The target is a bacterial serine–glyoxylate aminotransferase.

Target sequence: MKEALILLKEEGLDQVFARHRQLAEATRKAVQGWNLEMNALHSHEFSDSLTAVRMPEGHDADQFRKVVLENFNVSLGNGLGKIQGKVFRIGHLGDFNAPMLLGTLGAIEMGLELAGVPFKPEGVRAAMDELVKD

Starting minibinder: MIEEVRKYLEELYGKDPESLKVVNMVVKTLEEFNAEHIKKHGKPASPEEMYARLLEVEADIDNEKVQLAFAGIAADAYFMLLLLDALANS

Backbone model:
Amino acid sequence: MKEALILLKEEGLDQVFARHRQLAEATRKAVQGWNLEMNALHSHEFSDSLTAVRMPEGHDADQFRKVVLENFNVSLGNGLGKIQGKVFRIGHLGDFNAPMLLGTLGAIEMGLELAGVPFKPEGVRAAMDELVKD
Amino acid sequence: MIEEVRKYLEELYGKDPESLKVVNMVVKTLEEFNAEHIKKHGKPASPEEMYARLLEVEADIDNEKVQLAFAGIAADAYFMLLLLDALANS
Repeated sequence: MKEALILLKEEGLDQVFARHRQLAEATRKAVQGWNLEMNALHSHEFSDSLTAVRMPEGHDADQFRKVVLENFNVSLGNGLGKIQGKVFRIGHLGDFNAPMLLGTLGAIEMGLELAGVPFKPEGVRAAMDELVKD
Repeated sequence: MIEEVRKYLEELYGKDPESLKVVNMVVKTLEEFNAEHIKKHGKPASPEEMYARLLEVEADIDNEKVQLAFAGIAADAYFMLLLLDALANS
């Protein structure tokens, strides 16, 4: 019994980690599809839990977050300290799934349109393509 | 618990020396905060309390690139803390 329970928990952990990575990759594909900049220490070392997105010149990230919150009731993270107003953040951790992520990404894409942020309208489709891969 | 977080972060970032420096910053912050919390309160800090401390440290980082790396790695640490806490209480 005890050994079987440990194995079941370990199988569940593999699925949790796989889902975590898939949601993170789908988020990054969306940002790439919008032609927006992600910030990381190195271009190949991205967090599986949080994606920071840099606003194009002339667009304040905190004002953008307000547009998304007020119009679509989706709360995005903000930059802290020296990067305040420069980035918004998409969290993809916790009890989270693909439909919830797509809802968030859809709200962001609609917000980009409303706020007049330059973007390509291919982000949500790119995320969906990633989410259906095995 | 913090040792398991360190192992997870090292698995994710261990091939990049600059990211690993930030991993060490995150882990050291957690270790110091939790040790002080135990001394003051007689029990470990919660995942939420640990993450709140990481956000305080993040806000004071002057280098924008380091701050962004710290933020992402701190979120990865928080994910693992939440997972370990859920397993301990399930």

Every structure and binding outcome here comes from prediction; none has been measured.

Q: In round 1, what do Q67Y and A75L do to the starting design?

A: It ranks far worse. In the binder's fourth helix, Gln67 had hydrogen-bonded to the backbone of target Leu80 and leaned on Ile83, while Ala75 sat against target Ser49 and Leu50. With both enlarged, no reliable binding arrangement emerges. Crowding is a plausible cause, though either swap could be responsible.

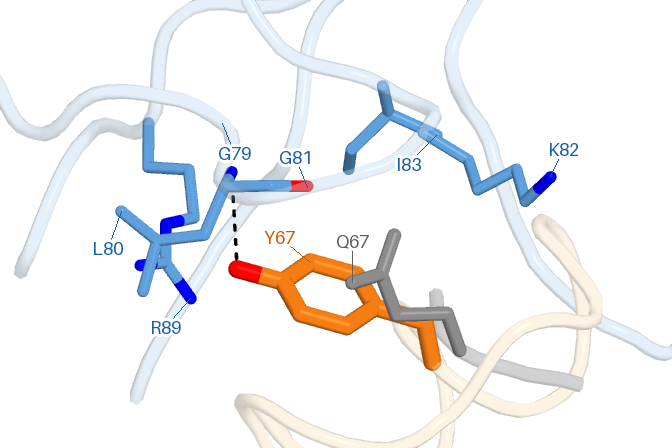
Q67Y near target Leu80, Lys82 and Ile83, with the old side chain gray, the new one orange and target residues blue. Throughout, dashed lines are the polar contacts of just the one model drawn; only those that persist from model to model count as bonds in the text.

Q: Round 2 tries Y8L and D16S. How does the pair fare?

A: The design ranks worse. Leu8, in the binder's first helix, still meets target Phe17, as tyrosine did. In the following loop, Ser16 replaces Asp16's charge repulsion with target Glu45 by a hydrogen bond, but gives up its bond to His42. That looks like a fair trade, so the cost may lie in the smaller residue at 8, or in binder Ala75 and Tyr78 losing contact with target Ser49 and Leu93.

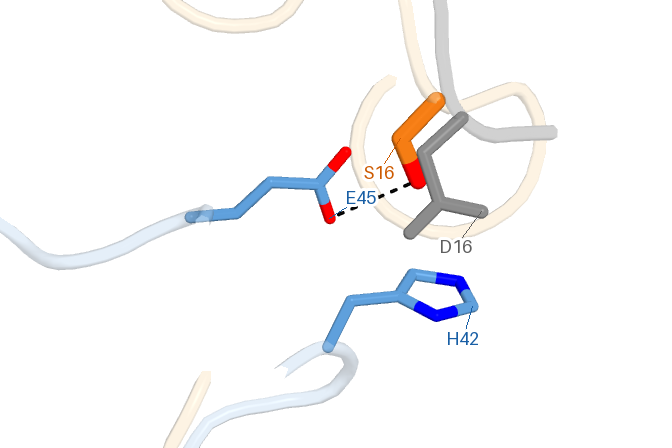
D16S beside target His42 and Glu45.

Q: What happens with E64D and A75T in round 3?

A: The result ranks worse than the parent sequence. Binder Glu64 had formed a salt bridge with target Lys86. Aspartate, one carbon shorter, still touches Ile83 but loses the bridge, presumably for lack of reach. Thr75 keeps alanine's neighbors, while binder Leu55 and Tyr78 lose their target contacts.

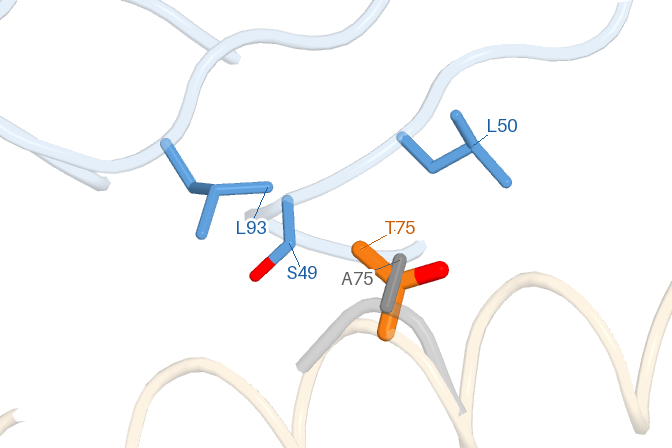
A75T with target Ser49, Leu50 and Leu93.

Q: Round 4 pairs E58D with A75G. Where does it land?

A: It ranks far worse, and the binder has no dependable placement. Glu58, in its third helix, had rested on target Leu80 and formed a salt bridge with Arg89, which aspartate may be too short to reach. Glycine removes Ala75's methyl group and tends to loosen helices. Both could contribute.

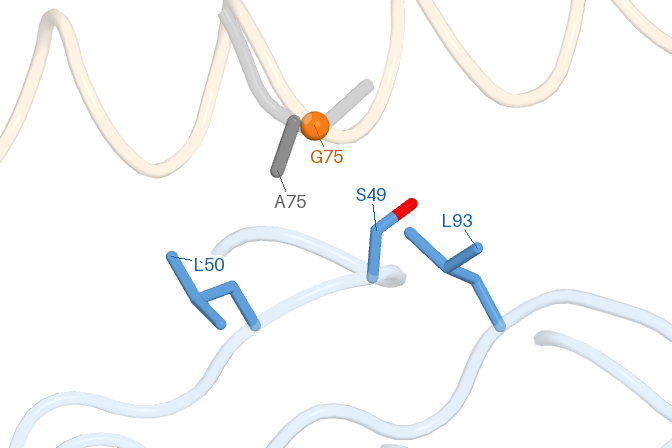
A75G near target Ser49, Leu50 and Leu93.

Q: And E58M with E64S, in round 5?

A: This pair ranks worse. The binder loses its salt bridges to target Arg89 and Lys86. Met58 only grazes target Leu80, and Ser64 retains just the contact with Ile83. Neutral side chains apparently make poor substitutes opposite these positive charges, although the round cannot say which bridge matters more.

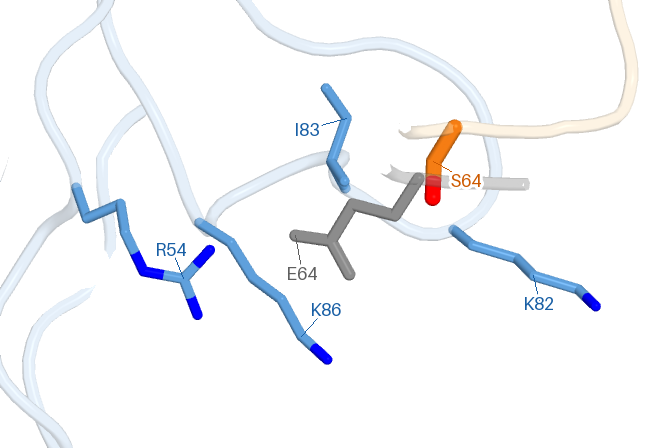
E64S near target Lys82, Ile83 and Lys86.

Q: How does round 6 go, with L55K and A75Y?

A: The design ranks far worse, and the prediction cannot settle on a complex. Binder Leu55 had offered target Leu80 a hydrophobic partner, and lysine brings a charge there. Tyrosine puts a large ring where a methyl group met target Ser49 and Leu50. Either might disrupt the fit.

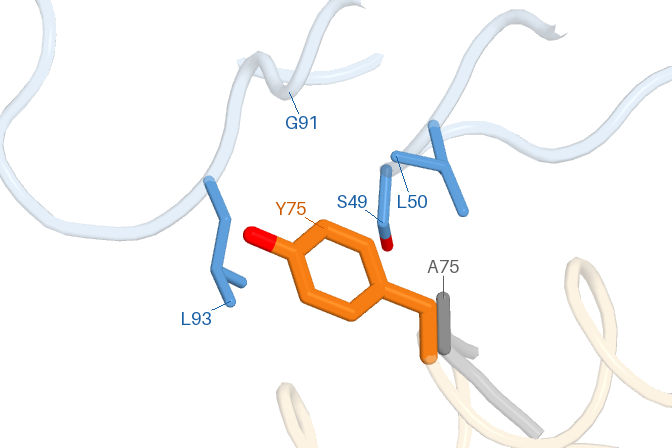
A75Y among target Ser49, Leu50 and Leu93.

Q: Round 7 brings Y8T and F79S. What is the effect?

A: The variant ranks far worse. Both original binder rings touched target Phe17, and Phe79 also reached His20 and Leu93. With small polar residues in their place, no trustworthy binding mode remains, probably because this largely hydrophobic patch loses much of its cover.

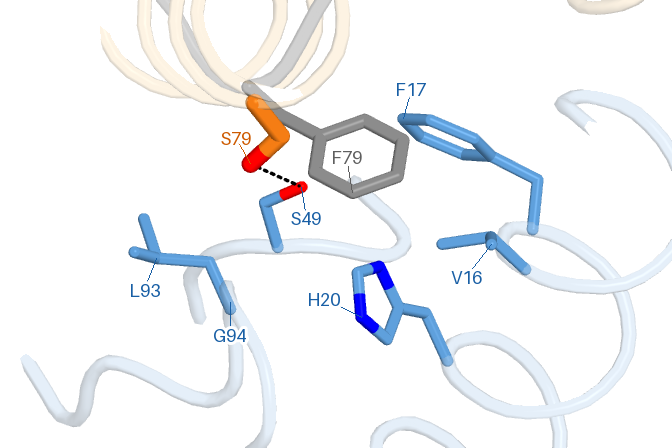
F79S facing target Phe17, His20 and Leu93.

Q: What about F79L and L87Q in round 8?

A: Together they rank far worse, leaving the binder's placement uncertain. Leucine keeps position 79 hydrophobic but lacks the broad ring. Near the end of the same helix, polar glutamine replaces the leucine that met target Leu13. Thinning the hydrophobic contact at both sites may be too much.

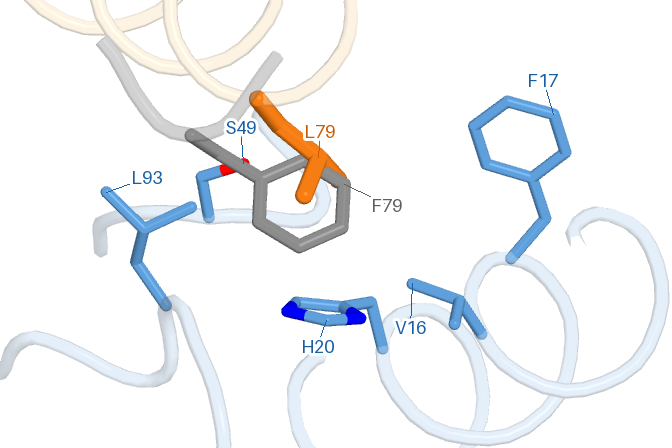
F79L facing target Phe17, His20 and Leu93.

Q: Round 9 makes the swaps Y8F and A71I. How do they compare with the parent sequence?

A: They rank worse. Binder Phe8 keeps the contact with target Phe17. Ala71 had only brushed target Leu50 and Arg89, and isoleucine now presses against Arg89. However, binder Glu58, Ala75 and Asp76 give up contacts with target Leu80, Ser49 and the Asp48 backbone, respectively. Isoleucine's branching close to the backbone may fit awkwardly, though Tyr8's lost hydroxyl could also matter.

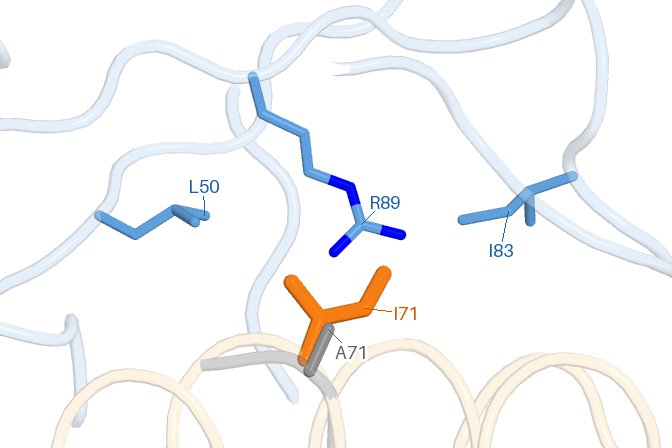
A71I near target Leu50, Ile83 and Arg89.

Q: What comes of D76Y and M80I in round 10?

A: The design ranks worse, and the binder shifts on the target. Its Asp76 had hydrogen-bonded to the target loop running from Ser47 to Ser49. Tyrosine loses those bonds and lies against Phe17, His20, Ser49 and Leu93, while binder Ile80 keeps methionine's contact with Phe17. The binder's first helix gains contacts, but its Asp16, Leu55 and Ala69 lose theirs. The aspartate's bonds may help hold the original alignment.

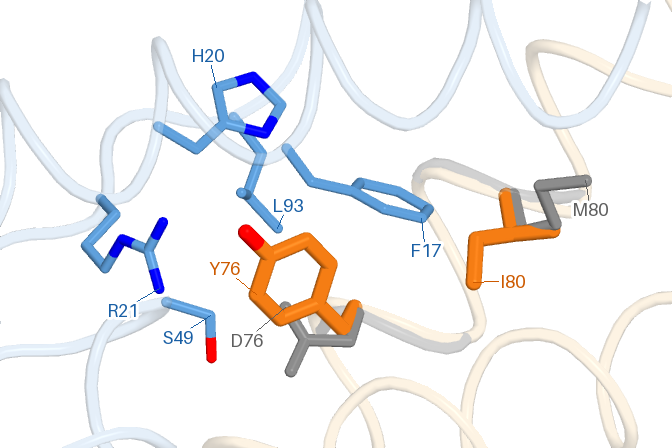
D76Y and M80I, with the old binder overlaid on the new pose, near target Phe17, His20, Ser49 and Leu93.

Q: Round 11 combines D16H and A71M. What is the verdict?

A: The combination ranks better and becomes the parent sequence. Binder His16 rests against target His42 and Glu45, losing aspartate's hydrogen bond but also its repulsive charge. Met71 makes full contact with target Leu50 and Arg89, which alanine hardly reached. Its flexible, unbranched chain may suit that space better than isoleucine. Charge relief and space filling could both help, and this round does not separate them.

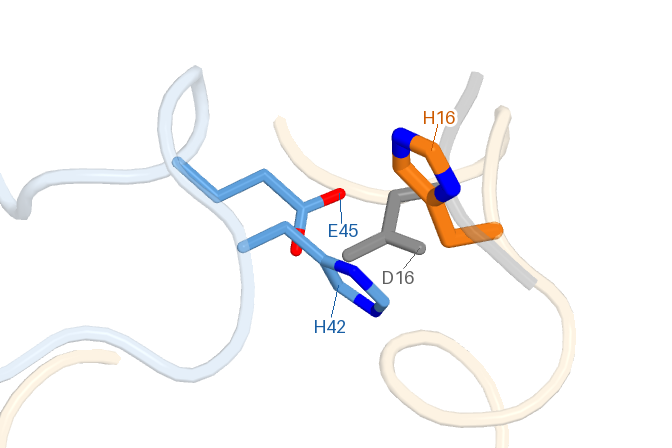
D16H beside target His42 and Glu45.

Q: In round 12, what do Q67I and L68S do?

A: The design ranks better, so both swaps are carried forward. Binder Ile67 gives up glutamine's hydrogen bond to the target Leu80 backbone and lies along Lys82 and Ile83. Ser68 drops leucine's close contacts with target Asn39 and Ile83, only skimming Asn39, Ala40 and Glu45. Meanwhile, binder Met71 gains target Ala52 and Ile83, perhaps using the room Leu68 left. That tighter hydrophobic cluster may outweigh the losses, which include contacts from binder Tyr13 and Ser19 to target Glu45.

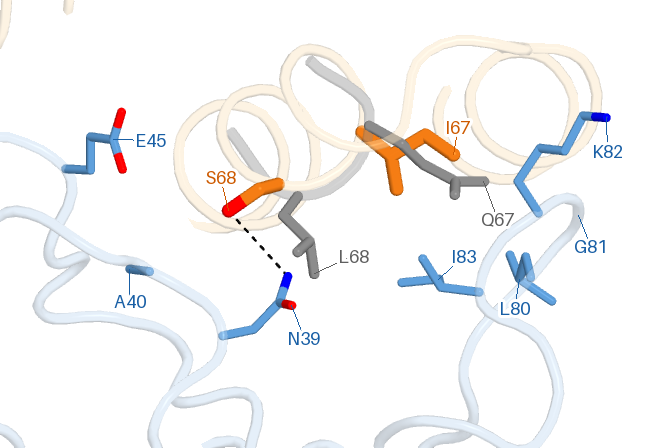
Q67I and L68S near target Asn39, Leu80, Lys82 and Ile83.

Q: How do H16M and L55I fare in round 13?

A: They rank worse. Binder His16 by now sits against target His44, and methionine does the same. Ile55 makes only glancing contact with target Leu80, where leucine fitted snugly, and binder Asp62 loses target Lys82. Isoleucine's different branching may loosen this edge of the interface, though the loop swap could share the cost.

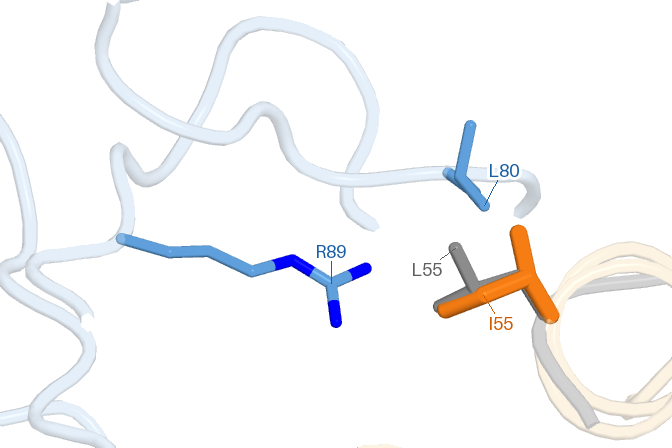
L55I near target Leu80 and Arg89.

Q: Round 14 tests H16D with A75Y. What follows?

A: The result ranks far worse. Binder Asp16 brings negative charge back beside target Glu45. Tyr75 touches target Ser49, Leu50 and Leu93, but binder Met71 loses Leu50 and Gly72 loses its backbone hydrogen bond to target Ser47. The ring may be wedging the helix away from the surface, with repulsion adding to the penalty.

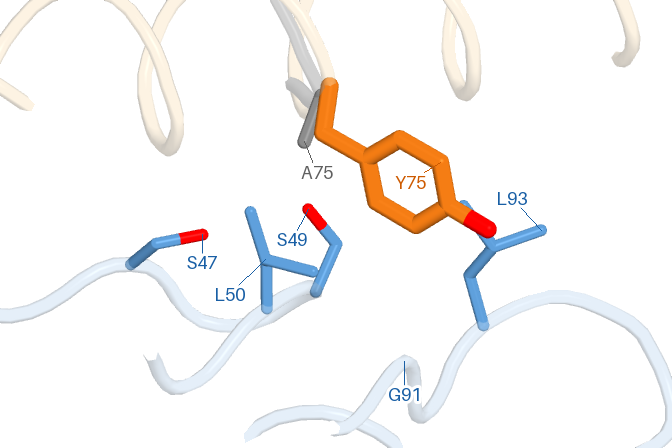
A75Y among target Ser47, Ser49, Leu50 and Leu93.

Q: What do S19T and A69R bring in round 15?

A: This variant ranks better and takes over as the parent sequence. Binder Ala69 had no consistent partner by this stage, whereas arginine lies against target Glu45 and forms a salt bridge with it. Thr19, in the second helix, stays peripheral near target His44 and Glu45. Binder Tyr13 also regains Glu45 and hydrogen-bonds to the target Phe46 backbone. The new charge pair is the likeliest explanation, though it is not tested alone.

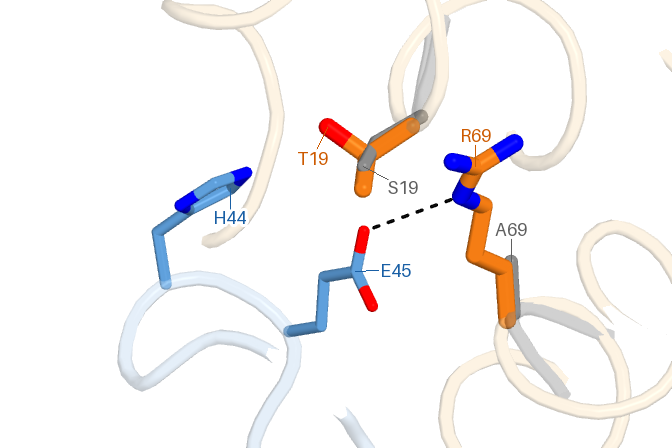
S19T and A69R beside target His44 and Glu45.

Q: Round 16 introduces A59R and R69F. How does it turn out?

A: It ranks worse. Binder Phe69 still touches target Glu45 but cannot form a salt bridge, and Tyr13 loses its contact there. In the binder's third helix, Arg59 reaches target Leu80, which alanine only approached. The result fits the idea that Glu45 favors an opposite charge over bulk alone, though Arg59 may carry its own cost.

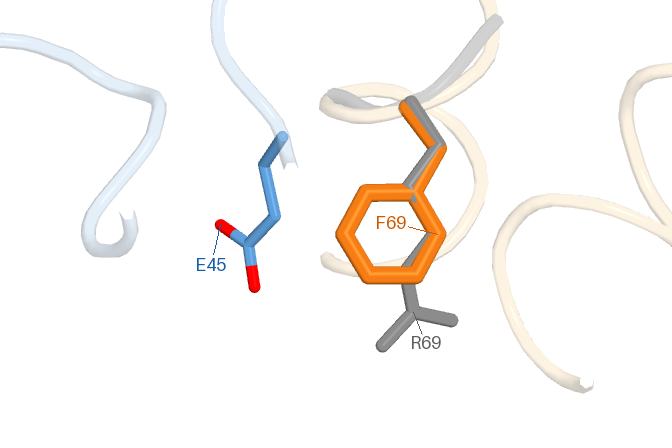
R69F beside target Glu45.

Q: And round 17, with A59D and A75S?

A: The pair ranks worse, despite new hydrogen bonds. Binder Asp59 touches target Leu80 and bonds to the Gly81 backbone, and Ser75 bonds to target Ser49, while Met71 loses target Leu50. The contacts do not clearly explain the decline. Polar groups pay a price for shedding water, which these bonds may not recover.

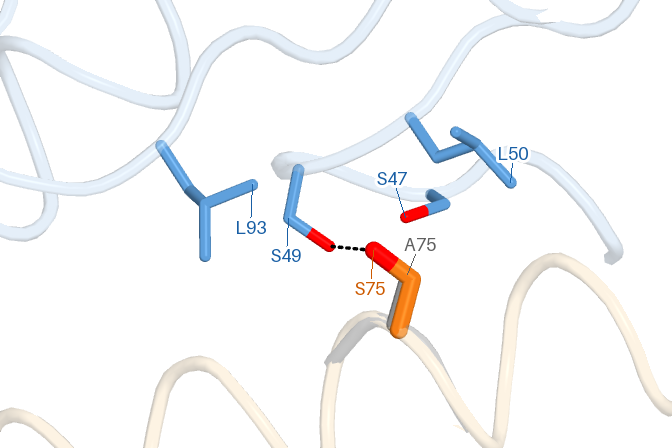
A75S with target Ser47, Ser49, Leu50 and Leu93.

Q: What is the outcome of Y51E and F79L in round 18?

A: The design ranks worse. Binder Tyr51 was at the fringe of target Arg89, and glutamate finds no lasting partner. Leu79 keeps target His20 but loses Phe17 and Leu93, and new contacts from binder Leu83 and Leu87 apparently do not compensate. As in rounds 7 and 8, the phenylalanine ring looks hard to replace.

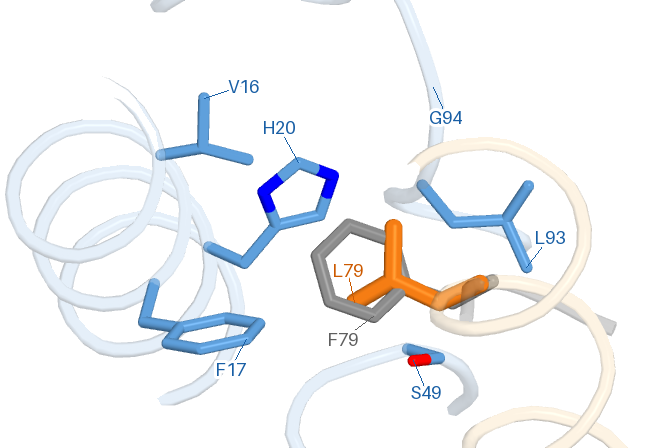
F79L near target Phe17, His20 and Leu93.

Q: Round 19 tries Y78L and L83V. Where do they leave the design?

A: It ranks about the same, and the parent sequence stays. Binder Leu78 preserves tyrosine's contact with target Leu93. The shorter Val83 loses target Phe17 and scarcely reaches Leu13. These positions seem fairly tolerant, unless the two effects cancel.

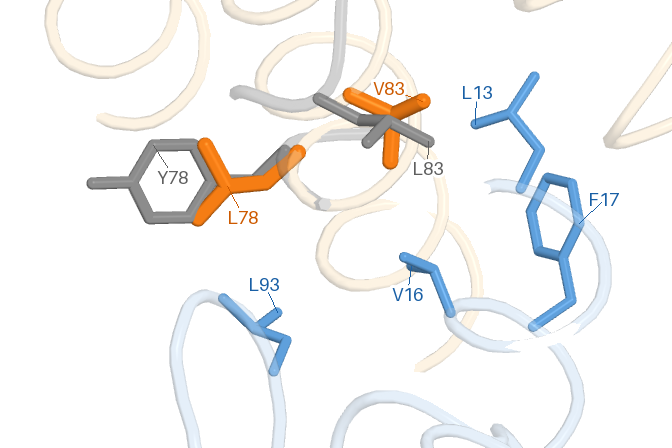
Y78L and L83V near target Leu13, Phe17 and Leu93.

The best design overall is the one from round 15. It carries D16H, S19T, Q67I, L68S, A69R and A71M, ranks far better than the start, and has a confidently predicted interface.

Final sequence: MIEEVRKYLEELYGKHPETLKVVNMVVKTLEEFNAEHIKKHGKPASPEEMYARLLEVEADIDNEKVISRFMGIAADAYFMLLLLDALANS

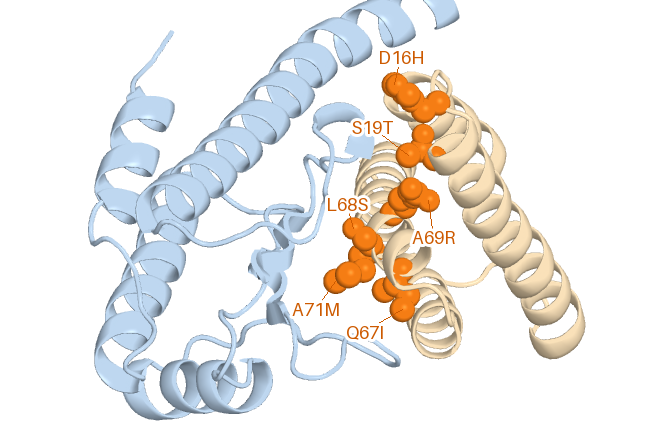
The final complex, with the target pale blue, the binder pale orange and the side chains that differ from the start as orange spheres.

So what does this target want from a binder? Because the swaps came in pairs, each preference is an inference, but the predictions favor a helix that matches several neighboring patches. Over target Leu13, Phe17, His20 and Leu93, they favor hydrophobic cover centered on the binder's Phe79, supported by Tyr8, Met80 and Leu87, with more latitude at 78 and 83.

Against the target's Ser47 to Leu50 stretch, they favor a close fit, with binder Gly72 and Asp76 supplying hydrogen bonds and alanine at 75. Every design that replaces this alanine, with something larger, smaller or more polar, ranks worse. Nearby, a flexible Met71 spans target Leu50, Ala52, Ile83 and Arg89, accompanied by the binder's hydrophobic Ile67 and small Ser68, while its Leu55 covers target Leu80.

Around these contacts, the predictions favor opposite charges with enough reach: binder Glu58 to target Arg89, Glu64 to Lys86, and Arg69 to Glu45, with histidine at binder position 16. They disfavor shortening or neutralizing those salt bridges, placing an acid near target Glu45, shrinking binder Phe79, and adding bulk at 75 or 76, even when the larger side chain touches more of the target.